# Reading an antibody interface, swap by swap, on a PrcB C-terminal domain

The starting design is an antibody Fv set against the strands and a short loop of a PrcB C-terminal domain-containing protein from Calderihabitans maritimus. The target sequence may be just one domain of that protein.

Target: MGQVLVGLEKLPAPQAANWVESLHRSAGVFQKKFGGYRVLLIAAGEKPTGGYDVKVEQVSLQEGKKWVVQVVFTEPKPGQMVTQAITYPYEVVAIPDDGHPIEVHKVEGKILEKLRIQEAE

Starting design: VH: EVKLEESGGGLVQPGGSMKLSCATSGFTFSDYWMDWVRQSPEKGLEWVAEIRNKVYNYATYYAESVKGRFTISRDDSKRRVYLQMNTLRAEDTGIYYCTGQDIDIQGFDYWGQGTLVTVSA VL: DVVMTQTPLSLPVSLGNQASISCRSSQSVQKSSGKSYYHWYLQKPGQSPKLLIYKVSNRASGVPDRFSGSGSGTDFTLKISRVEAEDLGVYFCSQLRTDEVTFGSGTKLEIK

Here is the predicted structure of the unmutated complex.
Amino acid sequence: MGQVLVGLEKLPAPQAANWVESLHRSAGVFQKKFGGYRVLLIAAGEKPTGGYDVKVEQVSLQEGKKWVVQVVFTEPKPGQMVTQAITYPYEVVAIPDDGHPIEVHKVEGKILEKLRIQEAE
Amino acid sequence: EVKLEESGGGLVQPGGSMKLSCATSGFTFSDYWMDWVRQSPEKGLEWVAEIRNKVYNYATYYAESVKGRFTISRDDSKRRVYLQMNTLRAEDTGIYYCTGQDIDIQGFDYWGQGTLVTVSA
Amino acid sequence: DVVMTQTPLSLPVSLGNQASISCRSSQSVQKSSGKSYYHWYLQKPGQSPKLLIYKVSNRASGVPDRFSGSGSGTDFTLKISRVEAEDLGVYFCSQLRTDEVTFGSGTKLEIK
């Protein structure tokens, strides 16, 4: 109880996986509660090829006050061989529903951006 | 009232070493990224080094001109930042400011009054 | 290496008049979700720099609304709608990049 879970296959309930499946093609950061968890969907939206990814680098409870989810969005390198199919990169995180607020930080070297979390139906 | 007070500057010969210190108060030090920025008549303002807070594993970044010679560190319990400068060169001469960054801004929100470092034979 | 070019280097202005300071980056602003990490600082005589405008157009706490920032791409502008004596000093632009921070050369605002 109270462990952070990363990845679709690790979600605490089938209903969470169904929710992700219904929403992951939309770009954004979305949150919904499932059991004792807040599930975050971090979705890059439609990409023209393979080679794009969303990676959760770290999830930590800062000073016992707030959860910080650090994410990196990657793109294919110039010249990289990629599939020529439309993709929808995303990642999911389940965080205990412990009353602490959550922030999602997109990291790109020295640059950090706080992403807006949208409450989903 | 926010205060940042640098110390440890002075005259040093080329090739020498010097350690700067910055005492801080009046803000939640553990929430801030801390930087050193220097100023000279010839080069103006020049970012030198950054150390992030615990959430970011105290990650450090250095300007290319000082990599391998300078080391930034912090002591959260004492609310202090340090800059160890080795193998000093004439072009390192300047006023060194201790600065703080609010993560939401990622600009130098707080500045000390500076300490003068002179590297001269 | 990114060079931030400010114009003019010196700007004499009469009290109450508008002042405009330009900053140009030699390379495109690196993007994170379309935002520009571009700031303005004021260094008054005998003082350390002070944050004035962050992320292109946001005024820092306590900064009067006569200060405004704008720009995109490689070209950014700071405007002071009605210059006051307290506005004397050197204005610096800066750019946050993935591996460094770069400052402009400075623009000295002089009251005439």
């Amino acid at each position: 109880m109270g462990q952070v879970l990363v990845g679709l296959e690790k979600l605490p309930a089938p209903q969470a996986a169904n929710w992700v499946e219904s929403l992951h093609r939309s770009a954004g950061v979305f949150q919904k509660k499932f059991g004792g968890y807040r599930v975050l969907l971090i979705a890059a939206g439609e990409k023209p090829t393979g080679g794009y990814d969303v990676k959760v680098e770290q999830v930590s409870l800062q000073e016992g006050k707030k959860w910080v989810v650090q994410v990196v969005f990657t793109e294919p390198k110039p010249g990289q061989m990629v599939t020529q199919a439309i993709t929808y990169p995303y990642e999911v995180v389940a965080i205990p529903d412990d009353g602490h607020p959550i922030e999602v930080h997109k990291v790109e070297g020295k640059i950090l951006e706080k992403l807006r979390i949208q409450e989903a139906e | 009232e926010v205060k940042l007070e640098e110390s440890g500057g002075g005259l040093v010969q080329p090739g020498g070493s010097m350690k700067l210190s910055c005492a801080t108060s009046g803000f939640t030090f553990s929430d801030y990224w801390m930087d050193w920025v220097r100023q000279s008549p010839e080069k103006g303002l020049e970012w030198v080094a950054e150390i992030r807070n615990k959430v970011y594993n105290y990650a450090t970044y250095y300007a290319e001109s000082v990599k391998g010679r300078f080391t930034i560190s912090r002591d959260d319990s004492k609310r202090r930042v340090y800059l160890q400068m080795n193998t000093l060169r004439a072009e390192d001469t300047g006023i060194y400011y201790c600065t703080g960054q609010d993560i939401d801004i990622q600009g130098f929100d707080y500045w000390g009054q500076g300490t003068l470092v002179t590297v001269s034979a | 290496d990114v060079v931030m070019t400010q114009t003019p280097l010196s700007l004499p202005v009469s009290l109450g008049n508008q002042a405009s300071i330009s900053c140009r980056s030699s390379q495109s602003v690196q993007k994170s979700s379309g935002k520009s990490y571009y700031h303005w600082y004021l260094q008054k005589p005998g003082q350390s720099p002070k944050l004035l405008i962050y992320k292109v157009s946001n005024r820092a706490s306590g900064v009067p609304d006569r200060f405004s920032g704008s720009g995109s791409g490689t070209d950014f502008t700071l405007k002071i709608s009605r210059v006051e004596a307290e506005d004397l000093g050197v204005y610096f632009c800066s750019q946050l990049r993935t591996d460094e921070v770069t400052f402009g050369s400075g623009t000295k605002l002089e009251i005439k």

All structures and effects on binding here are presumably reasonable guesses from computation, and none has been measured. Numbering runs sequentially along each chain. Binder residues are marked VH or VL, and unmarked residues belong to the target.

The Fv closes around the target stretch from Glu108 to Lys114. In the loop, Lys110 forms a salt bridge with VH Glu50 and lies against VH Trp47, Arg52 and Tyr61. On the strand that follows, Ile111 meets VL side chains and Leu112 meets VH side chains, while CDR-H2 reaches across to Gln58, Gln62, Val68 and Gln70. Each trial is made on, and compared with, the best design so far, called the current lead.

## Trial 1: VL K31R

VL Lys31, in CDR-L1, only grazes the target's Glu108. Once K31R is in the sequence, predicted affinity is much lower.

The variant cannot be placed reliably on the target, so there are no new contacts to read. Arginine keeps the positive charge, and the faint original contact does not explain so large a drop.

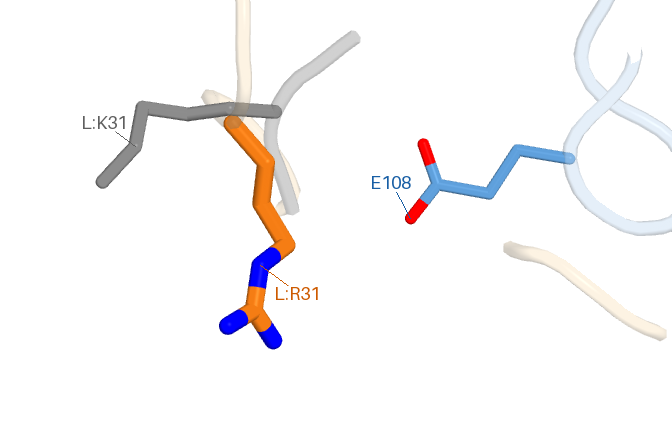
VL K31R beside the target's Glu108, with the old side chain in gray, the new one in orange and target residues in blue. The close-ups each come from a single predicted structure, whose polar contacts are dashed; the text goes by what most predictions agree on, which may be fewer bonds.

## Trial 2: VL V101W

VL Val101, in CDR-L3, just brushes Lys110. V101W is expected to weaken binding.

The tryptophan makes no more of that contact than valine did. VL Lys31 gains a salt bridge with Glu108 and touches Ile111, and VH Arg52 no longer crowds the like charge of Lys110. However, VH Trp47 loses Lys110 and VL Ser33 loses its hydrogen bond to Lys106. The bulky ring probably disturbs its neighbors without adding a useful contact of its own.

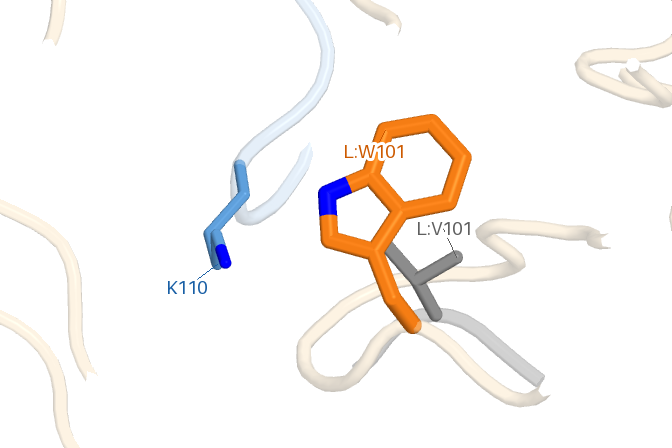
VL V101W with the target's Lys110.

## Trial 3: VL L96T

VL Leu96, in CDR-L3, rests against Lys110 and Ile111. What L96T does to predicted binding, relative to the current lead, is reduce it sharply.

No dependable binding arrangement emerges. Threonine is shorter and more polar than leucine, so it likely fails to cover Ile111 and the hydrocarbon stem of Lys110. Even a charged residue offers greasy surface along its length.

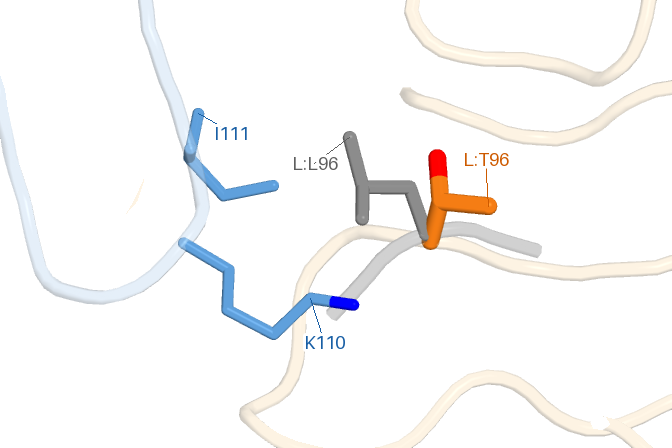
VL L96T with the target's Lys110 and Ile111.

## Trial 4: VH N57H, VH D104G and VL S33L

VH Asn57 hydrogen-bonds to Gln58, VH Asp104 lies along Lys114 in a salt bridge, and VL Ser33 hydrogen-bonds to Lys106 and Glu113. In short, the prediction for these swaps is much worse.

The position of the Fv becomes uncertain. Glycine cannot form the salt bridge, leucine has no hydroxyl, and histidine changes the geometry available for hydrogen bonding. Any of these could matter, and the trial cannot separate them.

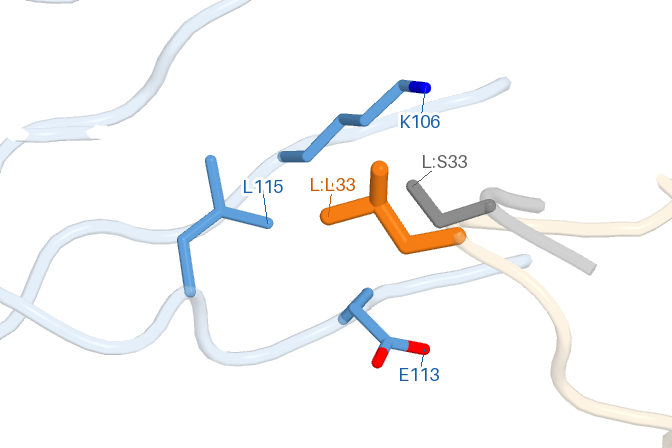
VL S33L with the target's Lys106, Glu113 and Leu115.

## Trial 5: VH W33F

VH Trp33, in CDR-H1, presses against Leu112. With W33F in the sequence, affinity is predicted to be higher, and this variant becomes the current lead.

Phenylalanine keeps the Leu112 contact. VH Arg52 and VH Tyr61 gain hydrogen bonds to the Gly109 backbone, and the close approach of like charges between VH Arg52 and Lys110 disappears, although VL Ser33 loses its bond to Lys106. The smaller ring may give the neighboring side chains room to settle around the target loop.

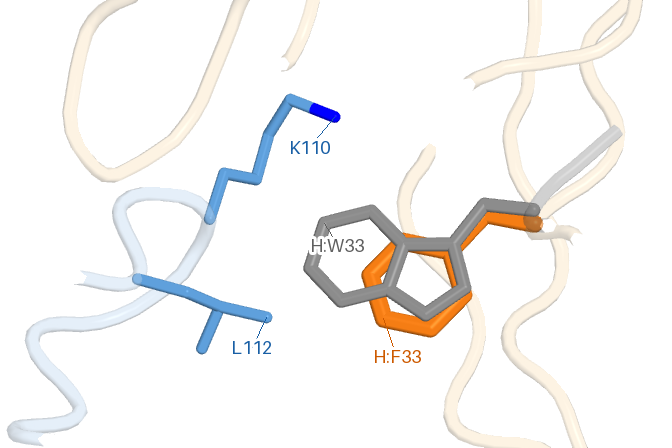
VH W33F with the target's Lys110 and Leu112.

## Trial 6: VL T98P

VL Thr98, in CDR-L3, touches Glu108 and shares a backbone-to-backbone hydrogen bond with Lys110. T98P is expected to leave binding about as it is, so it is not kept.

Proline preserves both interactions and also reaches Ile111, while VL Lys35 gains a salt bridge with Glu113. Proline has no backbone NH, so the surviving bond presumably uses its carbonyl. Notice that extra contacts need not improve a prediction.

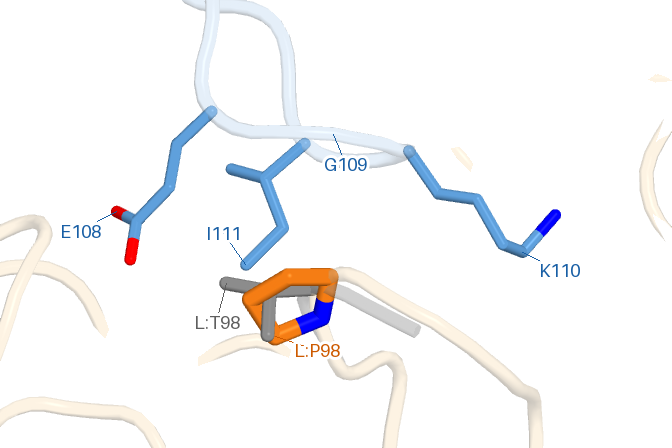
VL T98P with the target's Glu108, Gly109, Lys110 and Ile111.

## Trial 7: VH Y56V

VH Tyr56, in CDR-H2, lies against Gln70 and Leu112 and hydrogen-bonds to His105. Relative to the current lead, Y56V cuts modelled binding severely.

No trustworthy complex results. Tyrosine's ring and hydroxyl link separate target strands, and valine probably lacks both the reach and the polar tip for that job.

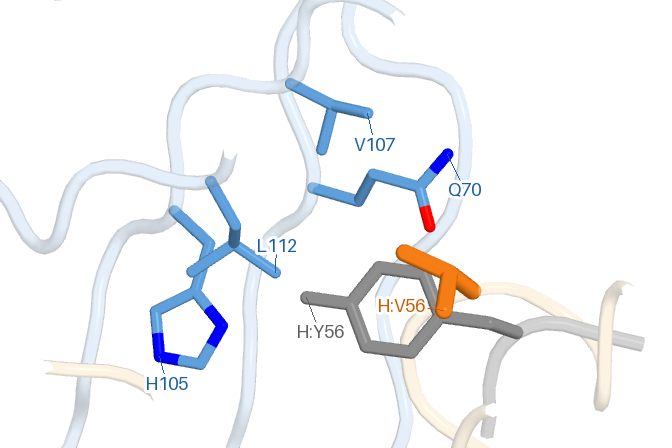
VH Y56V with the target's Gln70, His105, Val107 and Leu112.

## Trial 8: VH Q106H, VL S33N and VL T98Y

VH Gln106 touches Leu112 and hydrogen-bonds to its backbone. VL Ser33 now hydrogen-bonds to Glu113, and VL Thr98 still contacts Glu108 and the Lys110 backbone. The computed verdict on this set is far worse.

The variant finds no convincing placement. Histidine may miss the backbone bond that flexible glutamine makes, or the larger VL side chains may crowd the target. No single swap can be blamed.

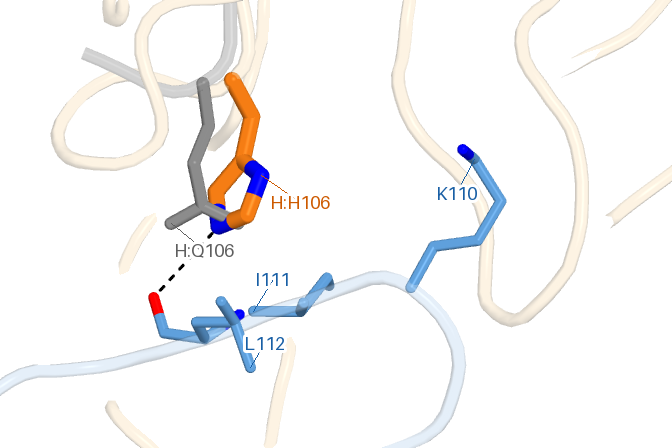
VH Q106H with the target's Lys110, Ile111 and Leu112.

## Trial 9: VH D104S

VH Asp104, in CDR-H3, forms a salt bridge with Lys114. Once D104S is in place, predicted affinity is lower.

Serine scarcely reaches Lys114, and a new contact between VH Gln106 and Ile111 does not make up the difference. A short, neutral side chain seems to give up the charge pair while offering little in return.

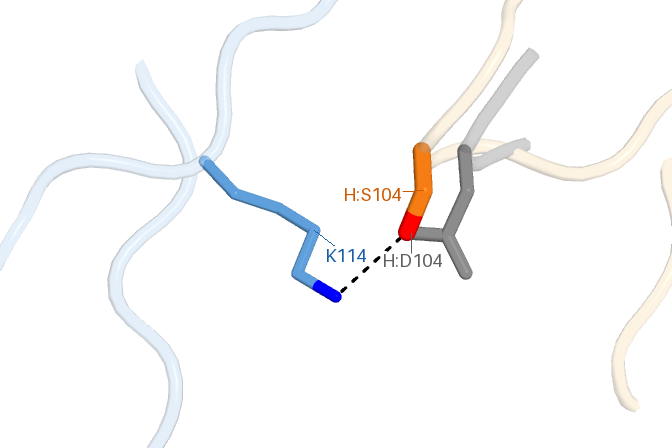
VH D104S with the target's Lys114.

## Trial 10: VH V55L, VH D104Y and VL T98P

VH Val55 sits against Gln62 and Val68, with a backbone hydrogen bond to Gln70. VH Asp104 pairs with Lys114, and VL Thr98 meets Glu108 and the Lys110 backbone. Together these swaps are expected to improve binding, and all three enter the current lead.

VH Leu55 keeps valine's partners. VH Tyr104 trades the salt bridge for hydrogen bonds to Lys66 and Glu103, and leans on Glu103 and Lys114. VL Pro98 again adds Ile111, which VH Gln106 also touches.

Since T98P alone was neutral, the gain probably involves the VH swaps, though neither is tested alone. Tyrosine's wider reach would explain how it can replace aspartate where serine could not.

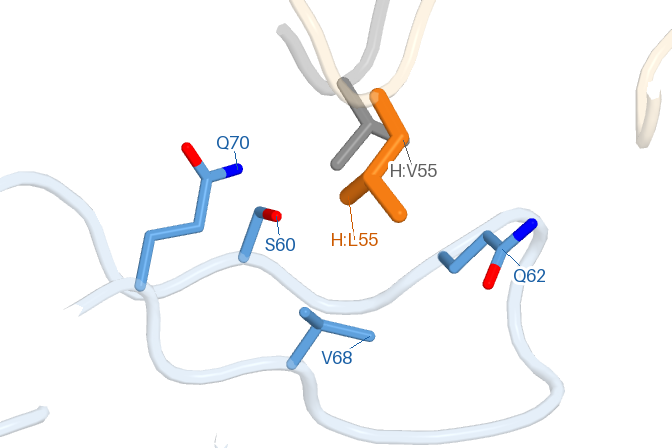
VH V55L with the target's Ser60, Gln62, Val68 and Gln70.

## Trial 11: VL K31R

In the current lead, VL Lys31 forms a salt bridge with Glu108. What K31R does to predicted binding this time is essentially nothing, and lysine stays.

Arginine keeps the bridge and adds contact with Ile111, while VL Lys35 pairs with Glu113. The same swap was very costly in the starting design. Perhaps the improved interface tolerates it better, but the contacts do not settle why. A swap's effect can depend on its background.

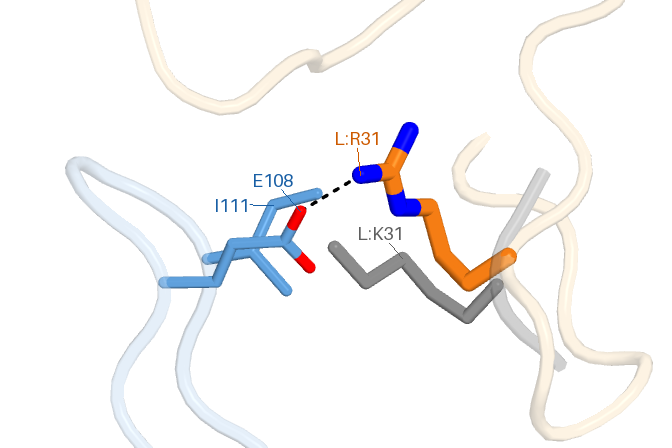
VL K31R with the target's Glu108 and Ile111.

## Trial 12: VH R52Q, VL S32G and VL D99G

VH Arg52 lies along Lys110 and hydrogen-bonds to the backbone of Gly109 and Lys110. VL Ser32 only skims Lys106, as VL Asp99 does Lys110. Summed up, the forecast for these swaps is much worse.

The binding arrangement is no longer well defined. Losing arginine's hold on the target loop is a plausible cause, but the glycines could also loosen the VL loops, so the responsibility remains open.

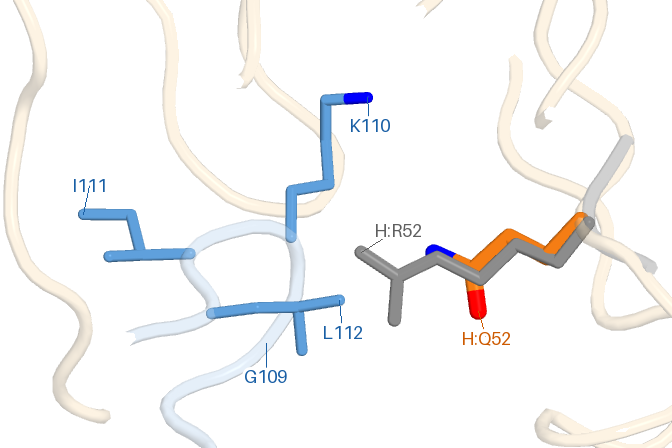
VH R52Q, overlaid on the earlier design's pose, with the target's Gly109, Lys110, Ile111 and Leu112.

## Trial 13: VH I105T

VH Ile105, in CDR-H3, has no consistent contact with the target. Once I105T is in the sequence, predicted affinity is higher, and the swap joins the current lead.

Threonine makes no lasting contact either, so the interface does not explain the gain. An indirect effect on the loop is possible, since the flanking VH Tyr104 and VH Gln106 both engage the target.

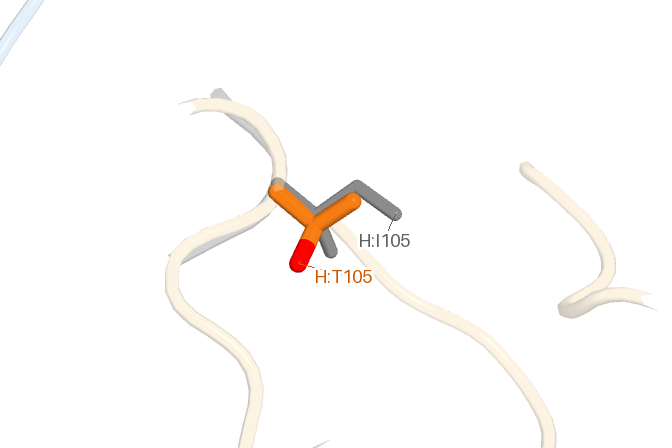
VH I105T, with no target residue near enough to be drawn.

## Trial 14: VH Y104F, VL K35L and VL P98K

VH Tyr104 hydrogen-bonds to Lys66 and Glu103 and rests on Glu103 and Lys114. VL Lys35 lies against Glu113, and VL Pro98 contacts Glu108, Ile111 and the Lys110 backbone. This combination is expected to weaken binding, so the current lead stands.

VH Phe104 touches His105 and Lys114 but, lacking a hydroxyl, loses the hydrogen bonds. VL Leu35 hardly meets Glu113, and VL Lys98 keeps Glu108 and the backbone bond but loses Ile111. Each loss could contribute.

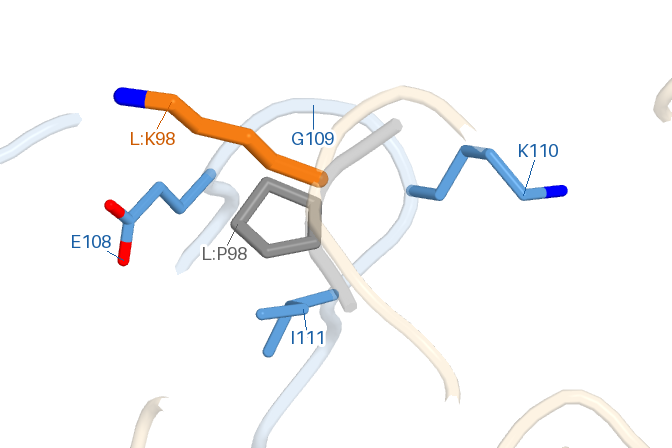
VL P98K with the target's Glu108, Gly109, Lys110 and Ile111.

## The resulting design

The best design overall comes from trial 13 and carries VH W33F, V55L, D104Y and I105T, with VL T98P. It is predicted to bind far better than the starting design, and its interface is modelled with confidence.

Final design: VH: EVKLEESGGGLVQPGGSMKLSCATSGFTFSDYFMDWVRQSPEKGLEWVAEIRNKLYNYATYYAESVKGRFTISRDDSKRRVYLQMNTLRAEDTGIYYCTGQDIYTQGFDYWGQGTLVTVSA VL: DVVMTQTPLSLPVSLGNQASISCRSSQSVQKSSGKSYYHWYLQKPGQSPKLLIYKVSNRASGVPDRFSGSGSGTDFTLKISRVEAEDLGVYFCSQLRPDEVTFGSGTKLEIK

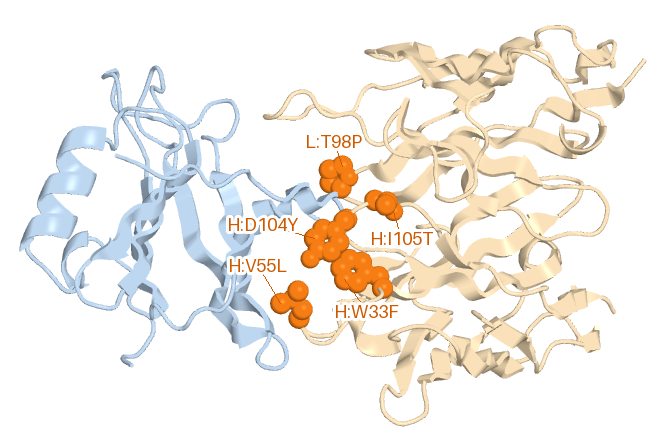
The whole final complex, with the target in pale blue, the binder in pale orange and side chains that differ from the start as orange spheres.

## What this target wants from a binder

The predictions favor a close fit around the target's Gly109 to Leu112. Lys110 is met by an acid at VH Glu50, with VH Trp47, VH Tyr61 and VL Leu96 alongside it. Ile111 and Leu112 suit hydrophobic cover, notably leucine at VL 96 and phenylalanine in preference to tryptophan at VH 33. VH Arg52, VH Gln106, VL Tyr37 and VL Pro98 hydrogen-bond to this stretch's backbone.

Farther out, the predictions favor rings with polar tips. VH Tyr56 spans Gln70, His105 and Leu112, while VH Tyr104 reaches Lys66, Glu103 and Lys114, although its benefit is seen only in combination. The best design also has leucine at VH 55 against Gln62 and Val68, and threonine is preferred to isoleucine at VH 105 for reasons that remain unclear.

The predictions argue against shrinking VL Leu96 or VH Tyr56, putting serine at VH 104, or adding tryptophan's bulk at VL 101. They also suggest caution in replacing several hydrogen-bonding side chains at once.